# Reshaping a nanobody against a Mor domain protein

The target was a Mor transcription activator domain-containing protein from the Pseudomonas syringae group. The site spanned several helices and nearby loops, mixing charged side chains with hydrophobic ones.

Target sequence: MADIDFYTLFSGLPDRDDDRFSQIERFYLVHRHALLCTLPWLAAELAENDGILTMSCFIRRYGGSRLYINKSHQDFLKKIEIIISEKTHKQFITHVGASGSLDIPSAWGIFNAFRKVAIQQAITEDMPAQKIANCFGVTERHLRNLAHRELLKHTVS

Starting nanobody (VHH): QVQLQESGGGLVQAGGSLRLTCALSERTSSLYLLGWFRQPPGKEREFVASLNLDVDSTHYTDSVKGRFTISRDNAENTLYLQMNSLKTEDTAVYYCAAARGGGLYRPEDYDYWGQGTQVTVSS

Predicted complex (target, then binder):
């Protein structure tokens, strides 16, 4: 039992040292534009300005929490112990409410954005719906609903 | 295995300049972050500057911003720290470091370290 960490199955994002992380990184590089448009805004800004590994590290550490954003960039970096750019910090400051805090996207929220883009890519490549459902752990009904929502976005503009 | 070796340290008067060089023993595509740390006398190792290889961006601790410049020569596999307008507070052993992770601030998050080079700034 000490050889299996059951709870890491539910983390949503693999560690840098996990073999799966290289696949996440490669997928981001190939589908960068789609992912930046699909990720929650905070994660998209981190990935764009500071890189996918920095975004992953931040989300794995603070994802799903409410985080106070220090006005001083240097004080904020000392608190979070992760180097993010001044550009990203300024964007965080711009988006805080009266409390001075932000809700940080969860690691599962990031994973689901990746899965959504992966499903869309599989549909574009004419993968059969049953195979997509099996590969991504979703229902065929979910795939029909997802395809319907994408069609409505294109026709509403 | 990546080996790092610093050079270019020495004694300089306040207001002077030094350029530190860090030679990496081999090119590795797995490195994500290159950085400089320093250890002032009687203090713990502290962050100075980093170069994020993923987005080609730099970050500096506030006390050196505007005075120090981190850069690299990819063809020669070399990292630099140009230190201008040196102050006595900059006296420390300077270390280059490299990491496979991103957004790293703490020394324990870096995977590879040099042996250090002494910089002494006299008043």

All structures and rankings here came from computation, not laboratory measurement. Each variant was built on the working design, the best one up to that point. Numbering is sequential along each chain, with no antibody scheme applied.

## CDR2 and its CDR3 partners

The first substitution, D54→Y, replaced a CDR2 aspartate that hydrogen-bonded to the backbone of target I52. The variant ranked worse. It could not be placed reliably on the target, so the loss of that bond is only a possible cause.

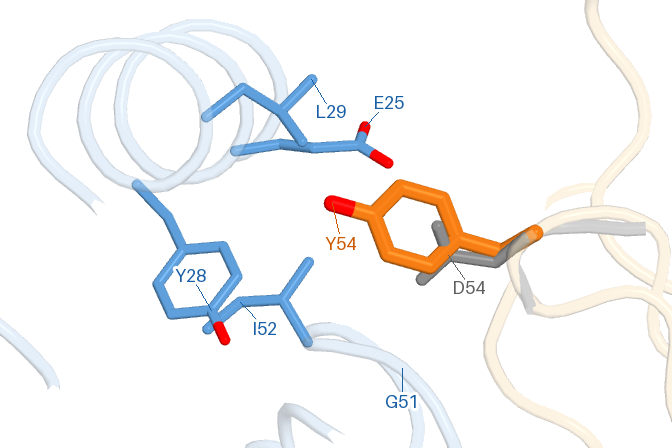
D54→Y near target E25, G51 and I52, with the old side chain gray, the new one orange and target residues blue. Dashes in these pictures mark polar contacts in a single prediction; some don't hold up in repeat predictions, and the text doesn't count them.

Next came D54→R/A99→L/Y105→L. Binder D54 had its bond to target I52, A99 had no consistent partner, and Y105 hydrogen-bonded to target Q74 while lying against L77, K78, E81 and I83. This combination ranked far better and became the working design.

Binder R54 formed a salt bridge with target E25, and L99 grazed target R16. L105 nestled against target L77, E81 and I83, adding a backbone-to-backbone hydrogen bond with E81. Binder Y32 also gained bonds to the target backbone at D50, G51 and T54. Charge pairing and a more compact hydrophobic fit may both have helped.

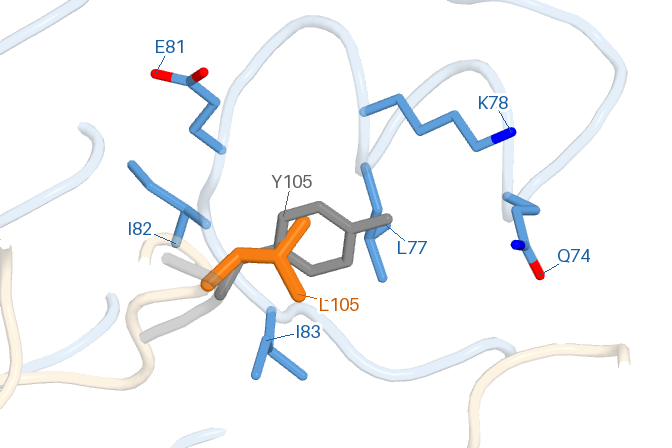
Y105→L among target Q74, L77, E81 and I83.

V55→R changed a CDR2 valine resting against target N49 and D50. It ranked far worse, with no dependable pose. Despite the acidic residues nearby, a long, charged side chain may have been hard to accommodate.

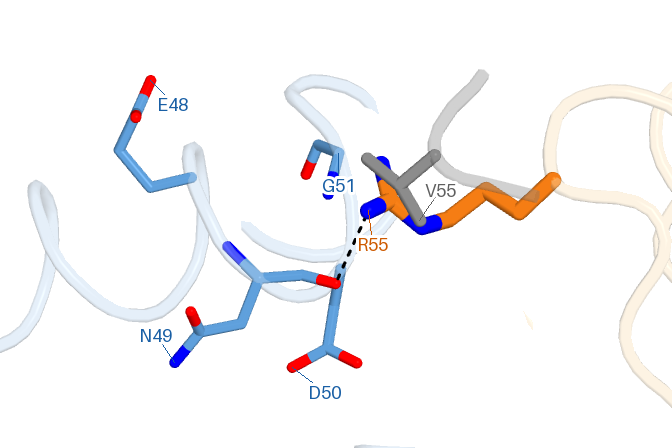
V55→R beside target E48, N49, D50 and G51.

## The middle of CDR3

Binder G102 only brushed target L53, T54 and C57. With G102→P, the design ranked worse. Proline pressed more closely against those residues, but binder Y32 lost hydrogen bonds to target D50 and T54, and binder G103 lost its bond to T54. A stiffer loop may have cost more than the packing returned.

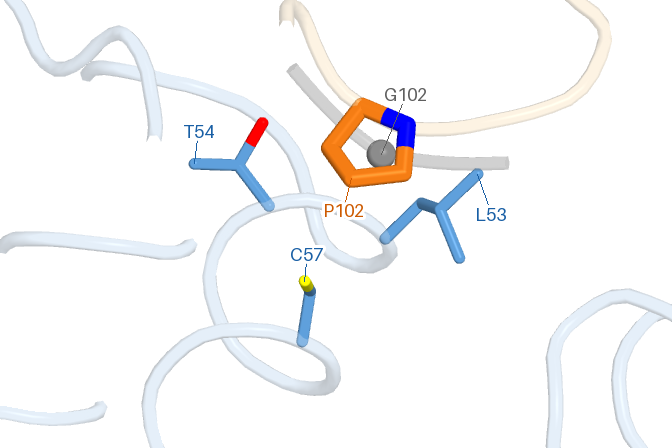
G102→P facing target L53, T54 and C57.

G103→A added a methyl group to the next glycine, whose backbone hydrogen-bonded to target T54 and I83. This variant ranked better and was carried forward. Alanine kept the I83 bond and made contact with both residues, while binder L104 gained contact with target I82. The methyl probably filled a small gap.

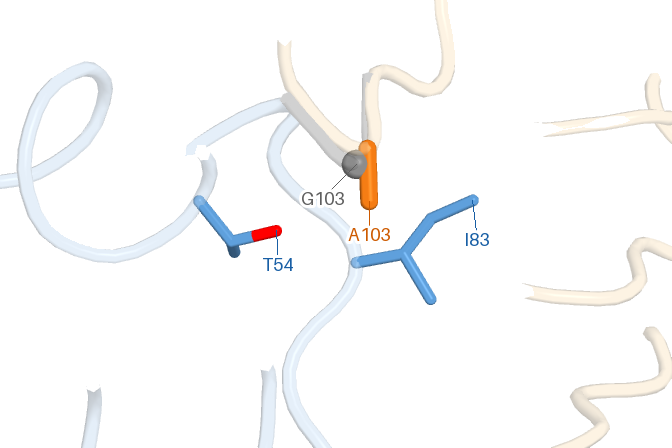
G103→A next to target T54 and I83.

A103→Y then put an aromatic ring in place of that alanine, beside target T54 and I83. The result ranked far worse. Tyrosine met target R61 and I82 instead, and the backbone bonds from binder positions 103 and 105 to target I83 and E81 disappeared. The ring was likely too bulky for the original fit.

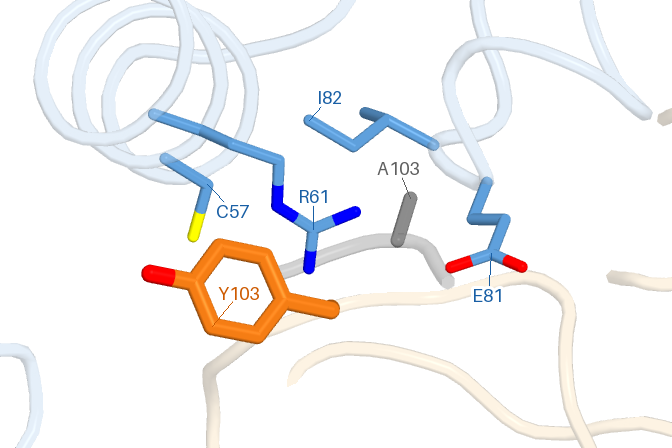
A103→Y near target R61 and I82, with the old binder laid onto the new pose.

## Around target I83

In L33→F/S50→E/L99→P, all the original binder residues made only glancing contacts: L33 and S50 with target I83, and L99 with target R16. The variant ranked far worse. F33 reached target L53, E50 lay against target I83, and P99 had no stable contact. Binder Y32 gained contacts with target F21 and E25 but lost its bonds to D50 and T54. That rearrangement, or placing a charge against isoleucine, could explain the drop.

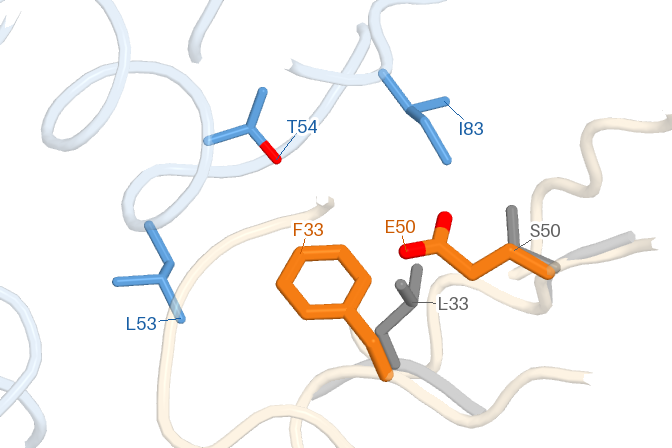
L33→F and S50→E near target L53, T54 and I83.

Y110→D exchanged a CDR3 tyrosine that just reached target I83 for a small acid. It ranked far worse. Aspartate found no lasting partner and the pose shifted: binder L33 and F37 met target I83, while binder R54, V55 and H59 lost packing with target E25, N49 and L77, respectively. The tyrosine may have supported the shape of CDR3.

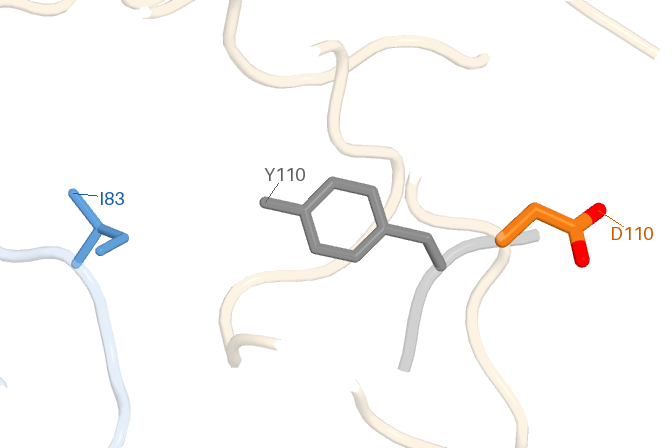
Y110→D with target I83.

L105→I/R106→K/Y110→R altered more of CDR3. Binder L105 had touched target L77, E81 and I83, R106 had formed a salt bridge with target E81 close to the like-charged R61, and Y110 had skimmed target I83. Together the substitutions ranked far worse. None of the new residues held a steady contact, and CDR2 lost the same packing as with Y110→D. That resemblance suggests a role for the missing tyrosine, without isolating it.

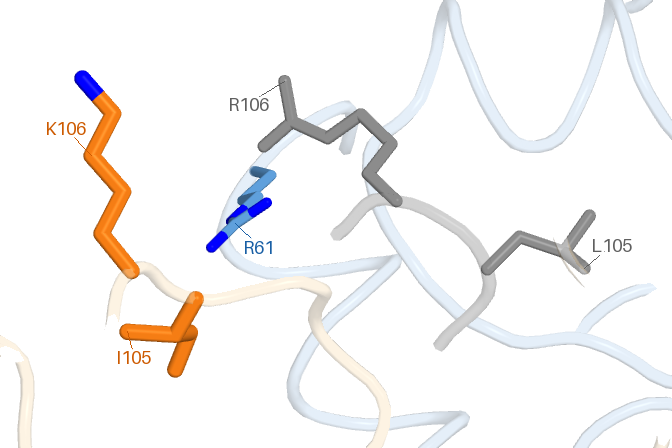
L105→I and R106→K with target R61, the old binder laid onto the new pose.

L104→F enlarged a CDR3 leucine that sat against target R16, C57 and I82. The variant ranked better and became the working design. Phenylalanine kept the same partners, and its flat ring may have covered them more fully. Elsewhere, binder Y32 gained contact with target E25 and a bond to the backbone of L53, and binder D111 no longer sat close to the like-charged target D17. Binder A103 did lose its packing against target T54.

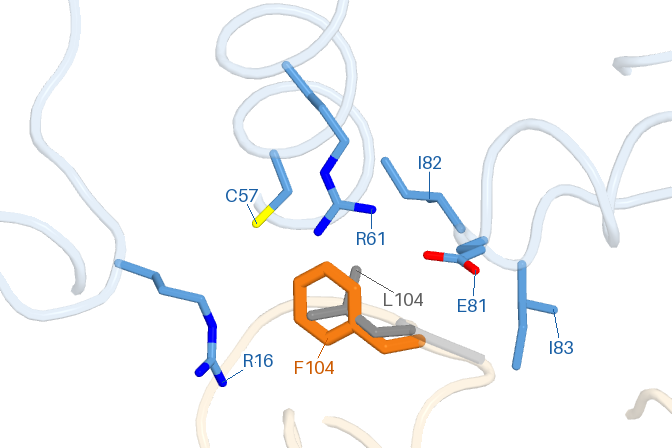
L104→F among target R16, C57 and I82.

## The CDR2 and CDR3 contact patches

V55→E placed an acid where the binder's valine met target N49 and D50. This ranked far worse. Glutamate lay against target D50 and G51, and binder Y32 lost contacts, including its bond to target L53. Repulsion from D50 is plausible, but since arginine also fared badly, the position more likely preferred a small, uncharged side chain.

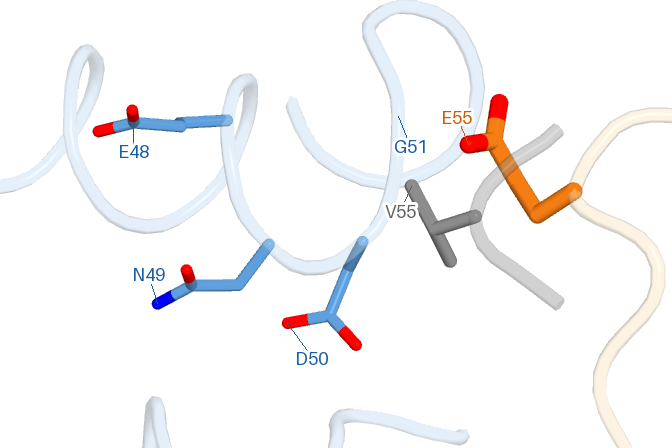
V55→E beside target N49, D50 and G51.

R54→S/A103→M/L105→Y involved both loops. Binder R54 had paired with target E25, while A103 and L105 had made the backbone bonds to target I83 and E81. The variant ranked far worse. No trustworthy pose emerged, so contacts could not show which substitution mattered.

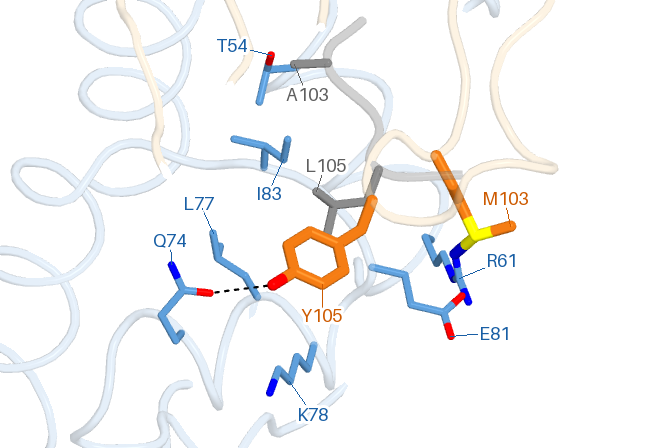
L105→Y and A103→M near target T54, L77, E81 and I83.

On its own, A103→Q lengthened the residue whose backbone paired with target I83. It ranked worse. Glutamine kept that bond, added another to the I83 backbone and touched target T54, but binder L105 lost its backbone bond to target E81. As with tyrosine here, extra bulk seemed to disturb the neighboring backbone.

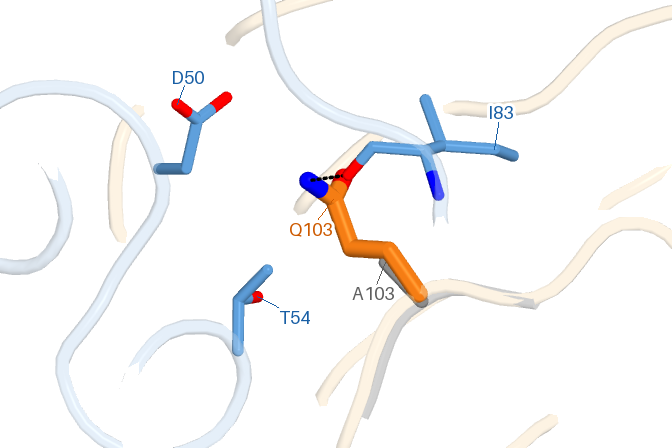
A103→Q near target D50, T54 and I83.

S50→N/R54→M/D111→S replaced a serine in light contact with target I83, along with the binder's salt-bridge partners for target E25 and R16. The design ranked far worse, and its placement was uncertain. Removing the charge pairs is a reasonable but unconfirmed explanation.

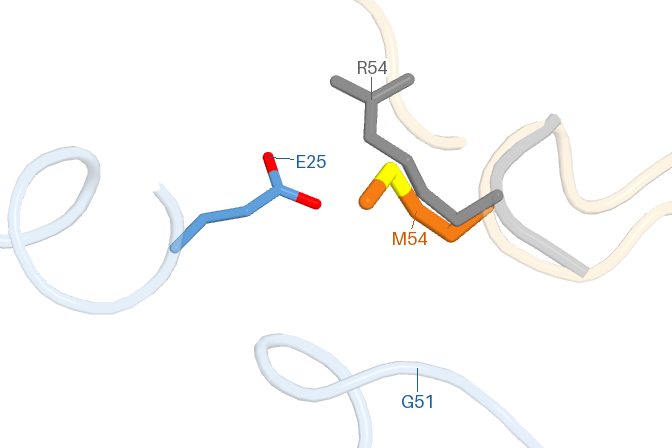
R54→M near target E25 and G51, with the variant laid onto the earlier design's pose.

L105→Y restored the starting residue where leucine touched target L77 and I83 and bonded to the backbone of E81. The reversion ranked worse. Tyrosine retained the hydrophobic contacts but lacked the backbone bond, just as in the starting design. Leucine's smaller size probably let the two backbones approach each other.

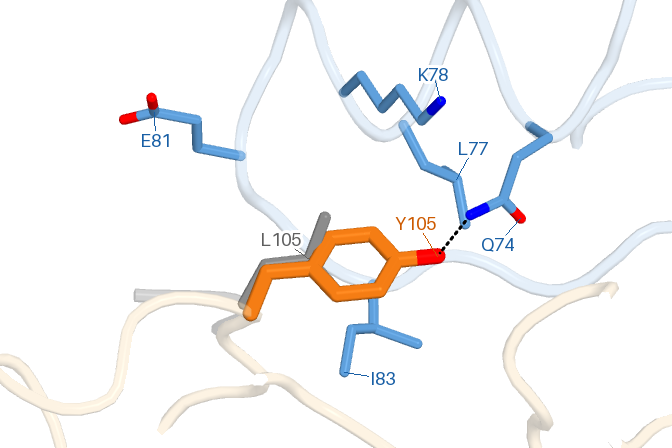
L105→Y among target L77, E81 and I83.

R54→S/V55→P/R106→K changed the binder residues contacting target E25, the N49–D50 pair and E81, respectively. This variant ranked far worse. Lysine formed a salt bridge with E81, but serine only grazed E25, and proline settled against target D50 and G51. Binder Y32 lost its bonds to target D50 and L53. The disruption around CDR2 apparently outweighed the new charge pair.

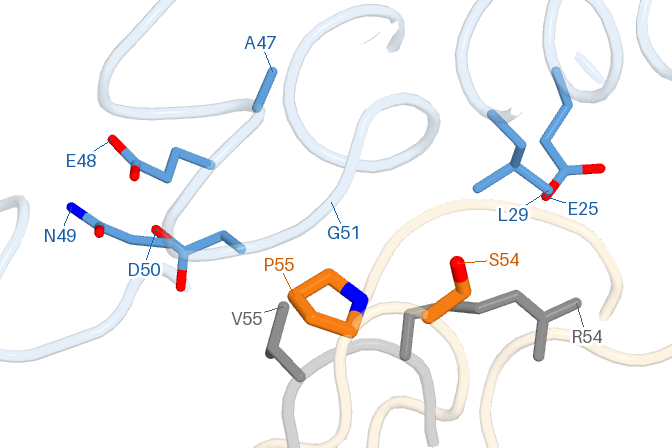
V55→P and R54→S near target E25, N49, D50 and G51.

## Beside target R16

D109→E extended a CDR3 acid whose backbone hydrogen-bonded to target R16. The ranking was essentially unchanged, and the working design kept aspartate. Glutamate preserved the bond and added salt bridges with target R16 and R61. The contacts did not explain why these brought no clear gain.

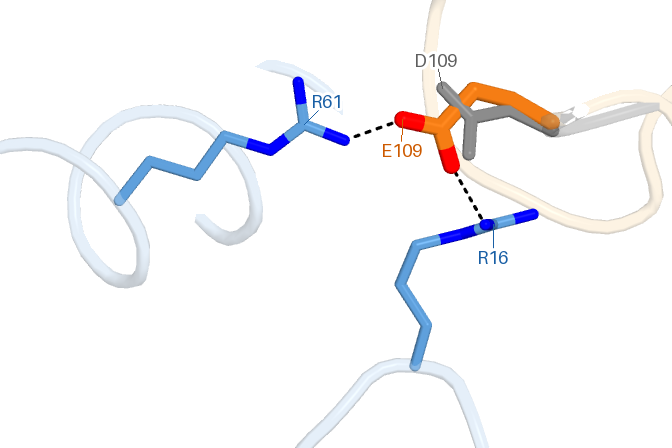
D109→E with target R16 and R61.

## The whole interface

The best design carried D54→R/A99→L/G103→A/L104→F/Y105→L. It ranked far better than the starting nanobody, and its interface was predicted with confidence.

Final sequence: QVQLQESGGGLVQAGGSLRLTCALSERTSSLYLLGWFRQPPGKEREFVASLNLRVDSTHYTDSVKGRFTISRDNAENTLYLQMNSLKTEDTAVYYCAALRGGAFLRPEDYDYWGQGTQVTVSS

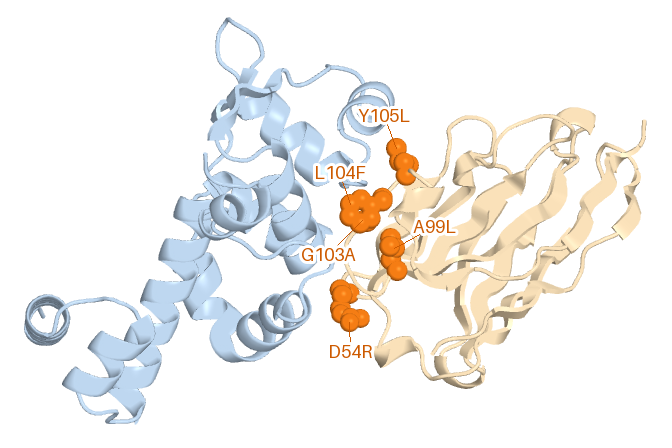
The final complex, with the target pale blue, the binder pale orange and side chains that differ from the start as orange spheres.

The predictions favored a CDR3 whose backbone paired with target I83 and E81. That suited a small alanine at binder position 103, phenylalanine at 104 against target R16, C57 and I82, and leucine at 105 against target L77 and I83. Binder F47 and H59 added packing around target I83.

At the other patch, the models favored binder Y32 hydrogen-bonding to target D50, L53 and T54, with a compact, neutral valine at binder position 55. Arginine at 54 complemented target E25, although its benefit was never isolated. Binder D111 and K65 supplied further salt bridges, to target R16 and E86.

The predictions disfavored charge at binder position 55, proline at 102, large side chains at 103, tyrosine at 105 and an acid in place of Y110. Above all, they favored keeping the Y32 hydrogen bonds and the CDR3 backbone pairing intact: variants that traded these for new side-chain contacts ranked worse.